Interviewer: The target is holo-[acyl-carrier-protein] synthase from Alphaproteobacteria.

Target sequence: MIIGIGMDICEIDRISKTLKKYERKFENRCFTELERNKCRNILKKSSCYAKRFAAKEAMSKALGTGMNKGVAWRQIEVENLHSGKPVINLYGNAKKKLESLLPKNMTSNILLTITDEKEYAQAFVIIEACNK

Starting minibinder sequence: HKTNSETAQDAIEFLGEVGKVFLRYMRIRREAGKSKKKSRKFARELERLLMDRLEAVLADPGKREEAFEKLKRNVYRLFREMEENLENLPNDD

Computed backbone of the complex, before any changes:
Amino acid sequence: MIIGIGMDICEIDRISKTLKKYERKFENRCFTELERNKCRNILKKSSCYAKRFAAKEAMSKALGTGMNKGVAWRQIEVENLHSGKPVINLYGNAKKKLESLLPKNMTSNILLTITDEKEYAQAFVIIEACNK
Amino acid sequence: HKTNSETAQDAIEFLGEVGKVFLRYMRIRREAGKSKKKSRKFARELERLLMDRLEAVLADPGKREEAFEKLKRNVYRLFREMEENLENLPNDD
């Protein structure tokens, strides 16, 4: 059963400007080491971060909190599987918030789709509760 | 019939296609010199349509398919609106 839905559209230029202004402060505050290792040294660095930024925002909205109530950027991690498929890992209060939404004796599944284009990155998140 | 897991997978696949179509329109708008302010307005409208459906889905899981079909209709209406805006001259609000 669906227990959360979120979306976000992120202007890649906004990420470029923020990276120029704050550089490592922005990267370290908003992205995990795994995400920084993925994005830091590639040609489309701003797009790489923008996709992750949109996914984190979408996930926070799907949780019903936004980036509030103890839910923080680094607690929502985007990882690419070997296939290239993006998935979300949760830590800390973001993970606890998801667990609090689950009906008794159910587990969660987080579905993520990311689409990007020259100027925008876009993410959709669905949280479903599944029987064990 | 479908299970809850299959329904959620169908939903995320539909939203992926929505995203591809929406970003294609945003690209076409940019190339045609259409207003960035109006483009952001379309982006906010898409988010609003999705978030409005969240409440309906959560309030009555038995009406999930009805809520999803209404989301589809509203998204298609938004896309028609964007298409019509691309056909108009001048491109400002």

Designer: Every structure and binding effect here is inferred by computation, and none is observed in an experiment.

Interviewer: The first mutation is Leu50→Pro, in the binder's second helix, where leucine rests against target Ile5, Met7 and Phe124. Is this a downgrade from the starting design?

Designer: Yes, a predicted downgrade. Proline keeps only the contact with Ile5. It probably covers too little of this hydrophobic patch and, lacking a backbone NH, may also disturb the helix. The starting design remains the running best.

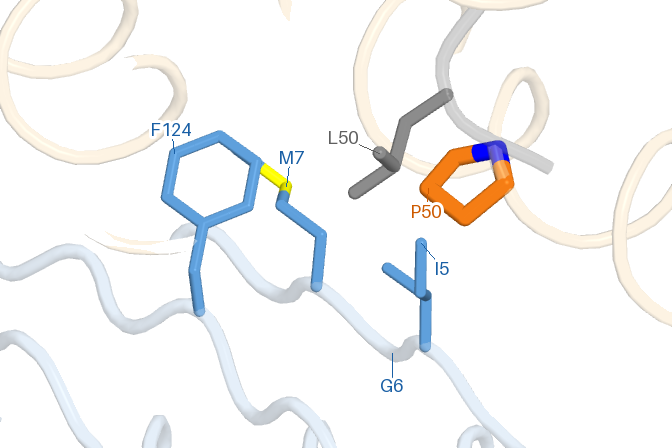
Binder Leu50→Pro beside target Ile5, Met7 and Phe124, with the old side chain gray, the new one orange and target residues blue. The close-ups each come from a single predicted structure, whose polar contacts are dashed; some don't hold up in repeat predictions, and the text doesn't count them.

Interviewer: In the binder's first helix, Arg30 forms a salt bridge with target Glu119. Does Arg30→His make a better or a worse binder?

Designer: Neither; it is predicted to stay comparable, so arginine remains. Histidine lies against Glu119 and hydrogen-bonds to it, which may be an adequate substitute. Elsewhere, the backbone of binder Ser5 gains a hydrogen bond to target Glu128.

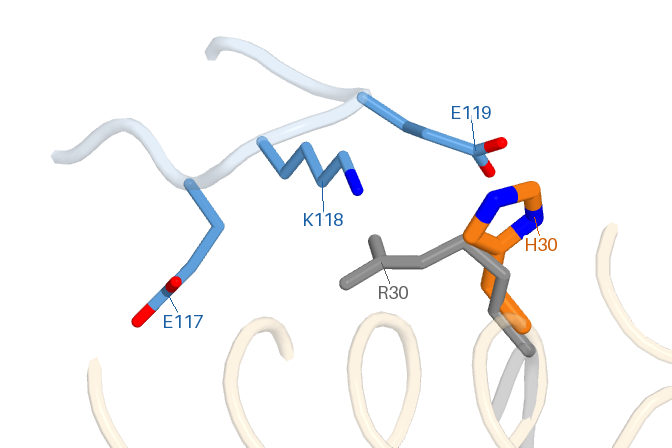
Binder Arg30→His with target Glu117, Lys118 and Glu119.

Interviewer: Arg64, in the third helix, has no lasting contact with the target. Would Arg64→Gln tighten or loosen the grip?

Designer: Tighten it, by prediction, and this mutant becomes the running best. Glutamine settles against target Ile2 and hydrogen-bonds to its backbone. A shorter, uncharged side chain may fit this nonpolar spot more easily. Other contacts shift too: binder Lys36 pairs with target Asp13, and binder Ala43 and Met51 reach target Ile9 and Gly6, while binder Phe22 and Leu46 leave Ile9 and Met7.

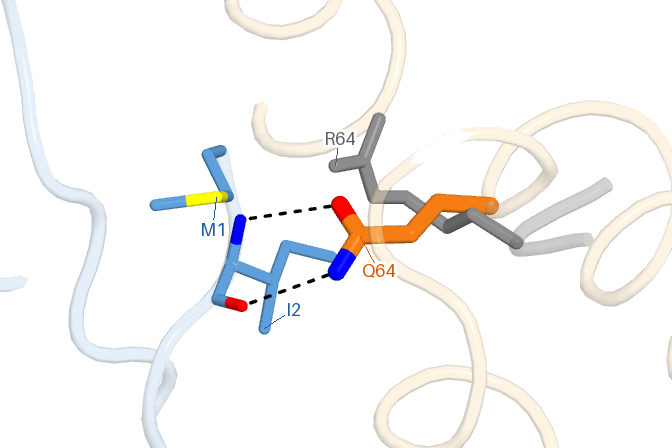
Binder Arg64→Gln with target Met1 and Ile2.

Interviewer: With Gln64 in place, the second helix's Leu54 touches target Ile5 and Phe124. Should Leu54→Phe be considered a downgrade?

Designer: No, essentially a lateral move in the predictions, and leucine stays. The ring keeps those partners and adds target Gly6 and Met7. Along the first helix, binder Arg30 takes over from Arg27 in pairing with target Glu117, and binder Leu23 loses target Ala121 and Gln122. Gains and losses may cancel.

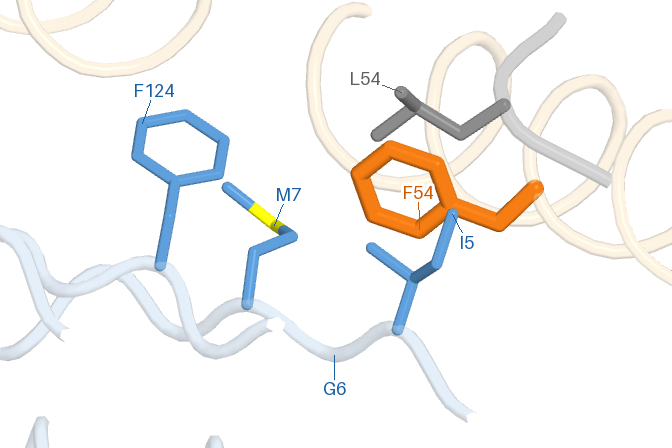
Binder Leu54→Phe with target Ile5, Gly6, Met7 and Phe124.

Interviewer: Lys20, in the first helix, leans on target Thr115. Is the binder better or worse with Lys20→Asn?

Designer: Its predicted binding is comparable, and lysine is retained. Asparagine also reaches Thr115, suggesting that this contact needs neither lysine's length nor its charge.

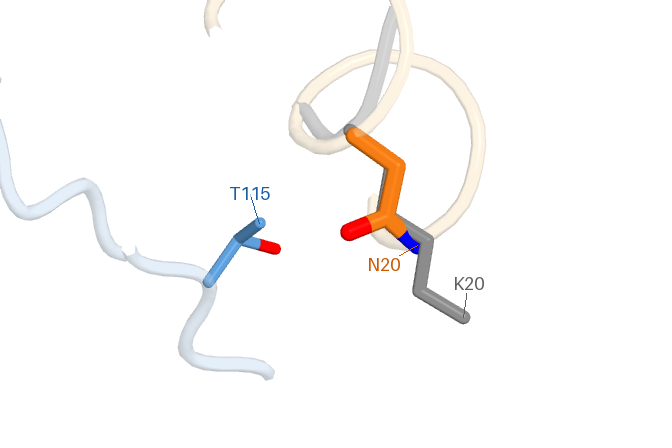
Binder Lys20→Asn with target Thr115.

Interviewer: Arg53, in the second helix, makes no steady contact with the target. What would Arg53→Phe do to the grip?

Designer: It is predicted to tighten it, giving a new running best with both Phe53 and Gln64. The ring lies against target Ile2 and Ile5, probably burying hydrophobic surface that arginine leaves unused. Meanwhile, binder Phe22 and Met26 replace Ala43 against target Ile9. Binder Lys36 switches from target Asp13 to Glu11, which loses its pairing with binder Arg40.

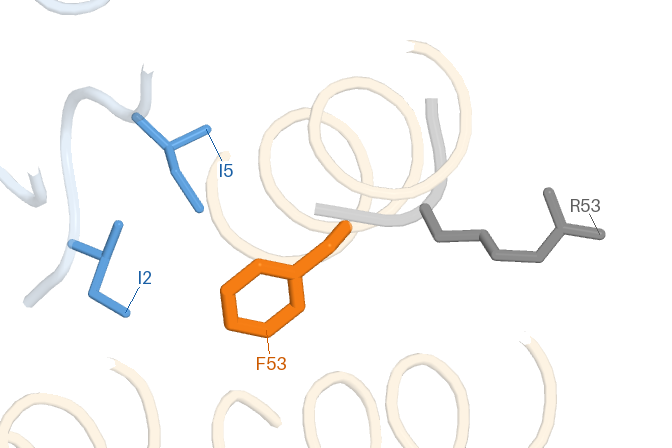
Binder Arg53→Phe with target Ile2 and Ile5, the old binder laid onto the new pose.

Interviewer: The first helix's Arg27 forms a salt bridge with target Glu117. Is Arg27→Met a step down from the running best?

Designer: No, a sideways step by prediction, so arginine stays. Methionine gives up the salt bridge but lies along target Glu117, Glu119 and Tyr120, and binder Arg30 also reaches Tyr120. The added packing may offset the lost charge pair.

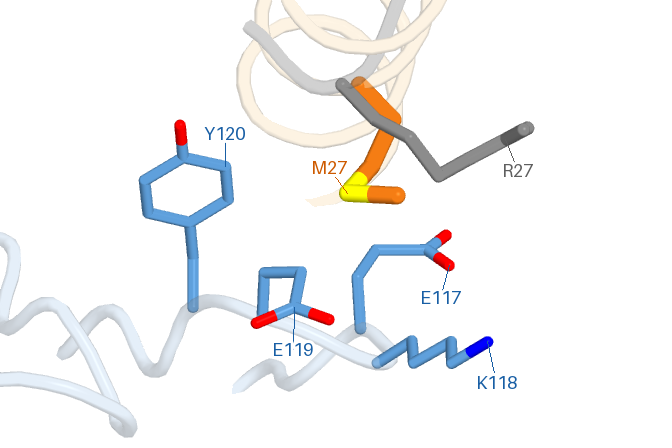
Binder Arg27→Met with target Glu117, Lys118, Glu119 and Tyr120.

Interviewer: Near the start of that helix, Ser5 hydrogen-bonds to target Glu128. Does Ser5→His improve the binder or worsen it?

Designer: Neither, according to the predictions, and serine is kept. Histidine preserves the hydrogen bond and also rests against Glu128. Either polar side chain seems to serve, with little gained from extra bulk.

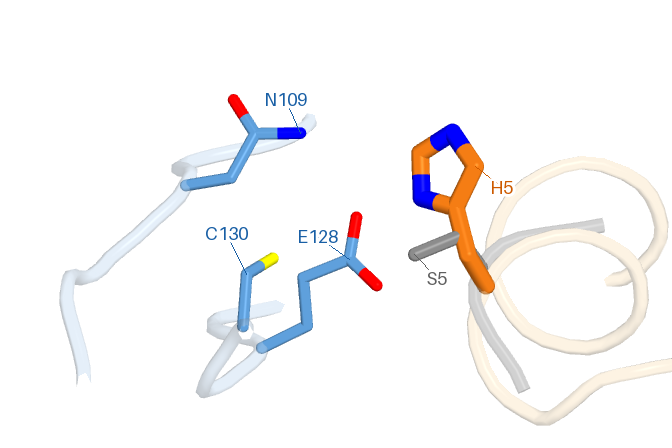
Binder Ser5→His with target Asn109, Glu128 and Cys130.

Interviewer: Back to binder Arg30 and its salt bridge to target Glu119. Would Arg30→Lys strengthen or weaken the hold?

Designer: Likely neither; computed binding is similar, and arginine stays. Lysine pairs with target Glu11 as well as Glu119. Since arginine, histidine and lysine fare alike, a polar partner for Glu119 appears sufficient.

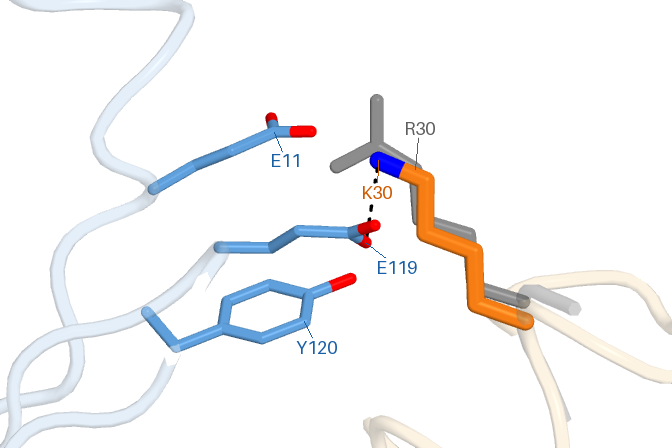
Binder Arg30→Lys with target Glu11, Glu119 and Tyr120.

Interviewer: Glu47, in the second helix, touches target Met7 and forms a salt bridge with target Lys61. Does Glu47→Asn count as a downgrade?

Designer: No, it is predicted to be about level, and glutamate remains. Asparagine loses the salt bridge and only grazes Met7. Those contacts may be worth little, as is common for charge pairs that compete with water.

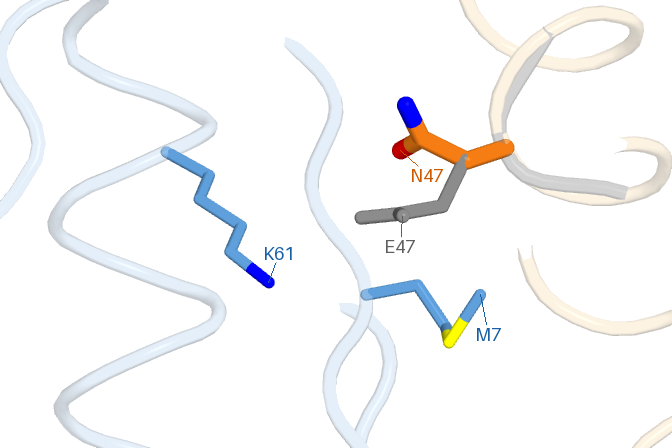
Binder Glu47→Asn with target Met7 and Lys61.

Interviewer: Binder Phe53 now covers target Ile2 and Ile5. Does Phe53→Tyr give a better or a worse binder?

Designer: A comparable one in the predictions, so phenylalanine stays. Tyrosine covers the same isoleucines, while binder Leu54 replaces Val57 against Ile2. The shared aromatic ring probably does the work, with no evident benefit from the hydroxyl.

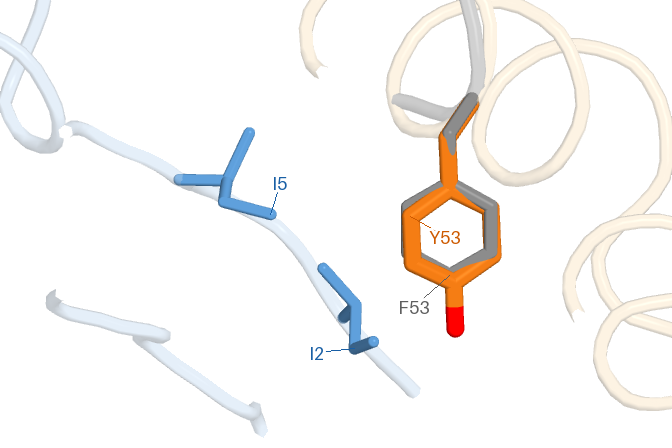
Binder Phe53→Tyr with target Ile2 and Ile5.

Interviewer: Binder Gln64 sits against target Ile2 and hydrogen-bonds to its backbone. Would Gln64→Met tighten or loosen the grip?

Designer: Neither is expected, and glutamine is retained. Methionine loses the hydrogen bond but touches target Met1 and Ile2, and binder Leu54 also reaches Ile2. The bond therefore looks replaceable. What glutamine and methionine share is an uncharged side chain that can lie against Ile2.

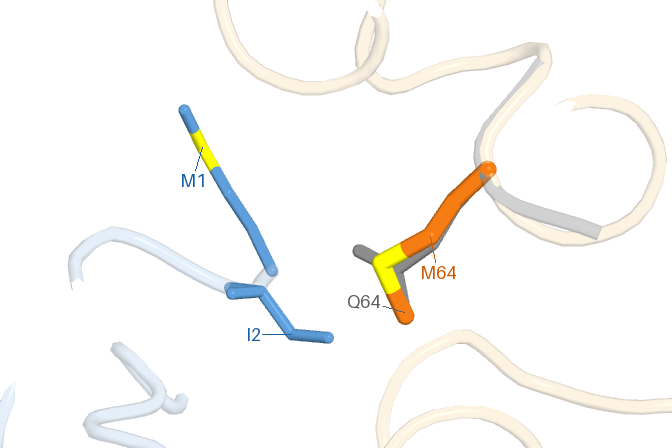
Binder Gln64→Met with target Met1 and Ile2.

Interviewer: Lys36, in the second helix, pairs with target Glu11. Is Lys36→Arg a downgrade?

Designer: No, a predicted lateral move, which leaves lysine in place. Arginine forms the same salt bridge, so either positive side chain seems suitable.

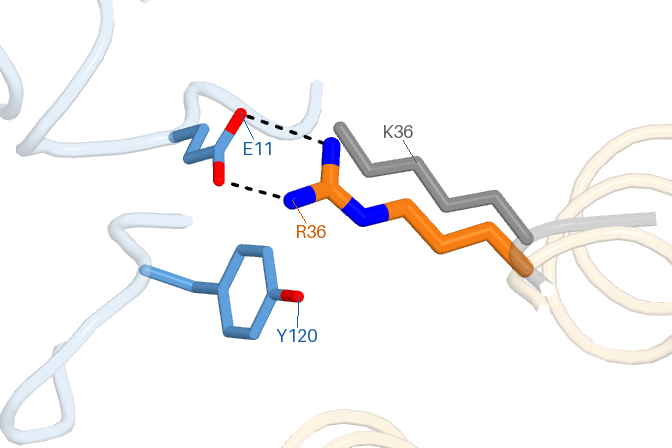
Binder Lys36→Arg with target Glu11 and Tyr120.

Interviewer: Leu15, in the first helix, sits against target Phe124 and Ile126. Does Leu15→Trp make the binder better or worse?

Designer: Far worse, by prediction, so leucine stays. Tryptophan touches Phe124 but loses Ile126. Contacts also disappear between binder Ala8 and target Glu128, binder Leu46 and target Phe124, and binder Leu54 and target Ile3. The large ring probably cannot fit the space and pushes both helices out of position.

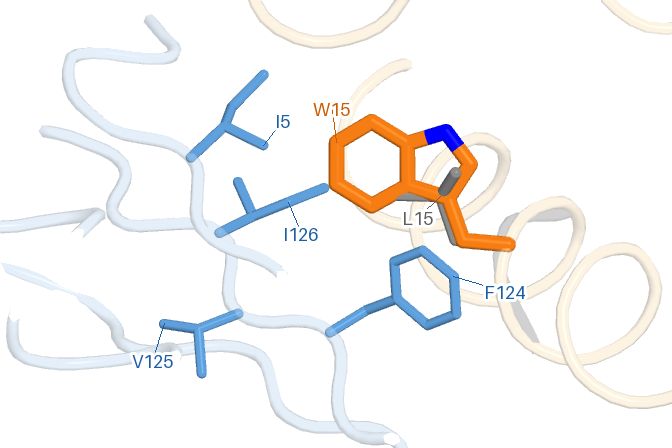
Binder Leu15→Trp with target Ile5, Phe124, Val125 and Ile126.

Interviewer: Return to binder Lys20, resting on target Thr115. Would Lys20→Phe make the grip firmer or looser?

Designer: Likely neither; the prediction hardly changes, and lysine remains. The ring only brushes Thr115, and binder Arg27 loses its salt bridge to target Glu117. With lysine, asparagine and phenylalanine all comparable, this position seems to contribute little.

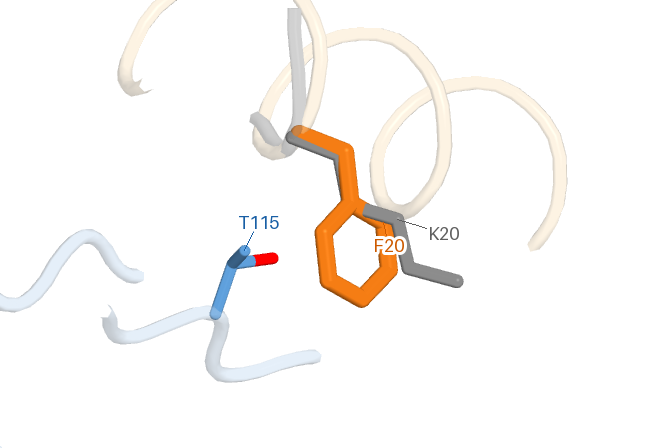
Binder Lys20→Phe with target Thr115.

Interviewer: Val18, in the first helix, makes only glancing contact with target Phe124. Should Val18→Ala be considered a step down?

Designer: No, it is computed to be roughly equivalent, and valine is kept. Alanine has no lasting contact with the target, but there is probably little to lose here.

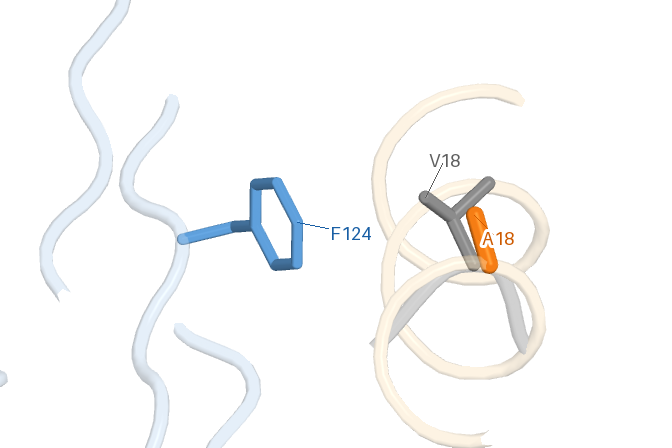
Binder Val18→Ala with target Phe124.

Interviewer: The second helix's Leu46 touches target Met7 and Phe124. Is the binder better or worse with Leu46→Ile?

Designer: Neither; predicted binding stays comparable, and leucine remains. Isoleucine holds Met7 but lets go of Phe124. That loss may be tolerable because binder Leu15 and Leu50 also cover Phe124.

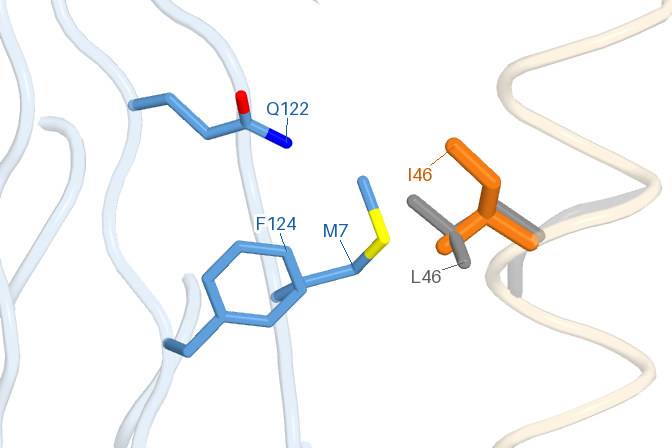
Binder Leu46→Ile with target Met7, Gln122 and Phe124.

Interviewer: Met26, in the first helix, lies against target Ile9 and Tyr120. Would Met26→Phe tighten or loosen the hold?

Designer: Neither is predicted, so methionine stays. Phenylalanine keeps the same partners, while binder Phe22 loses Ile9. The ring may simply redistribute the hydrophobic packing.

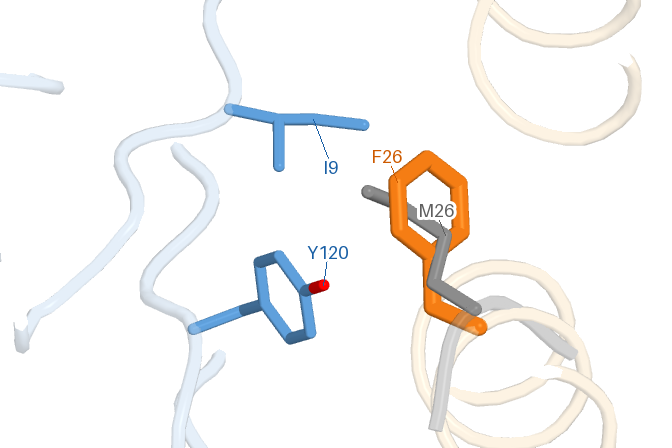
Binder Met26→Phe with target Ile9 and Tyr120.

Interviewer: Gly16, also in the first helix, just skims target Thr113 and Thr115. Is Gly16→Ala a downgrade?

Designer: No, essentially a lateral move by prediction, and glycine is retained. Alanine rests on Thr113, its backbone hydrogen-bonds to Thr115, and binder Val18 settles against target Phe124. The contacts do not explain why these additions bring no gain.

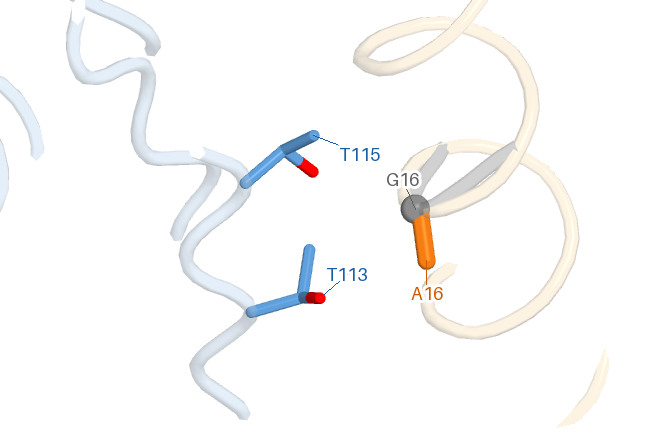
Binder Gly16→Ala with target Thr113 and Thr115.

Interviewer: Which design is best overall?

Designer: The one carrying Arg53→Phe + Arg64→Gln. It is predicted to bind far better than the starting design, and its modelled interface is confident.

Final sequence: HKTNSETAQDAIEFLGEVGKVFLRYMRIRREAGKSKKKSRKFARELERLLMDFLEAVLADPGKQEEAFEKLKRNVYRLFREMEENLENLPNDD

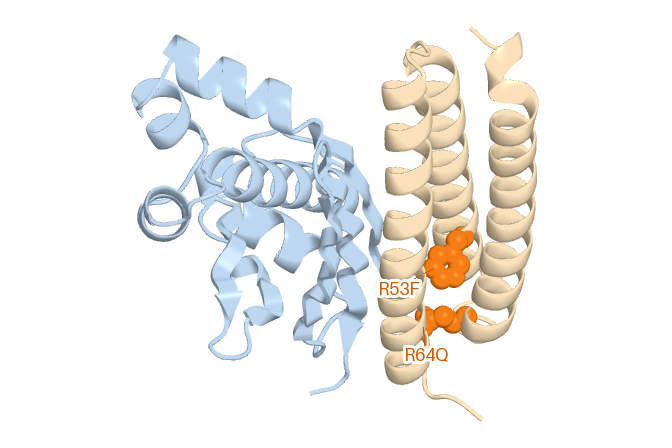
The final complex, with the target pale blue, the binder pale orange and the side chains at mutated positions 53 and 64 as orange spheres.

Interviewer: What does this target want from a binder?

Designer: The predictions favor close-fitting hydrophobic side chains across its strands. Binder Leu15 covers target Phe124 and Ile126, and binder Leu50 covers target Ile5, Met7 and Phe124. Binder Ile12, against target Leu111 through Thr113, Phe124 and Ile126, and Leu23, against target Thr115 through Glu117, Tyr120 and Gln122, also make broad contact, though no mutant tests them. Positions 26, 46 and 54 accept the hydrophobic alternatives tried.

The predicted gains come from engaging the target's N-terminal strand. Binder position 53 favors an aromatic ring over target Ile2 and Ile5, and position 64 favors an uncharged side chain, glutamine or methionine, against Ile2.

The polar contacts look more forgiving. Binder positions 5, 30 and 36 accept other partners for the target's glutamates, and the salt bridges at 27 and 47 can each go with little predicted cost. The predictions argue against tryptophan's bulk at 15, proline in the helix at 50, and arginine at 53 or 64.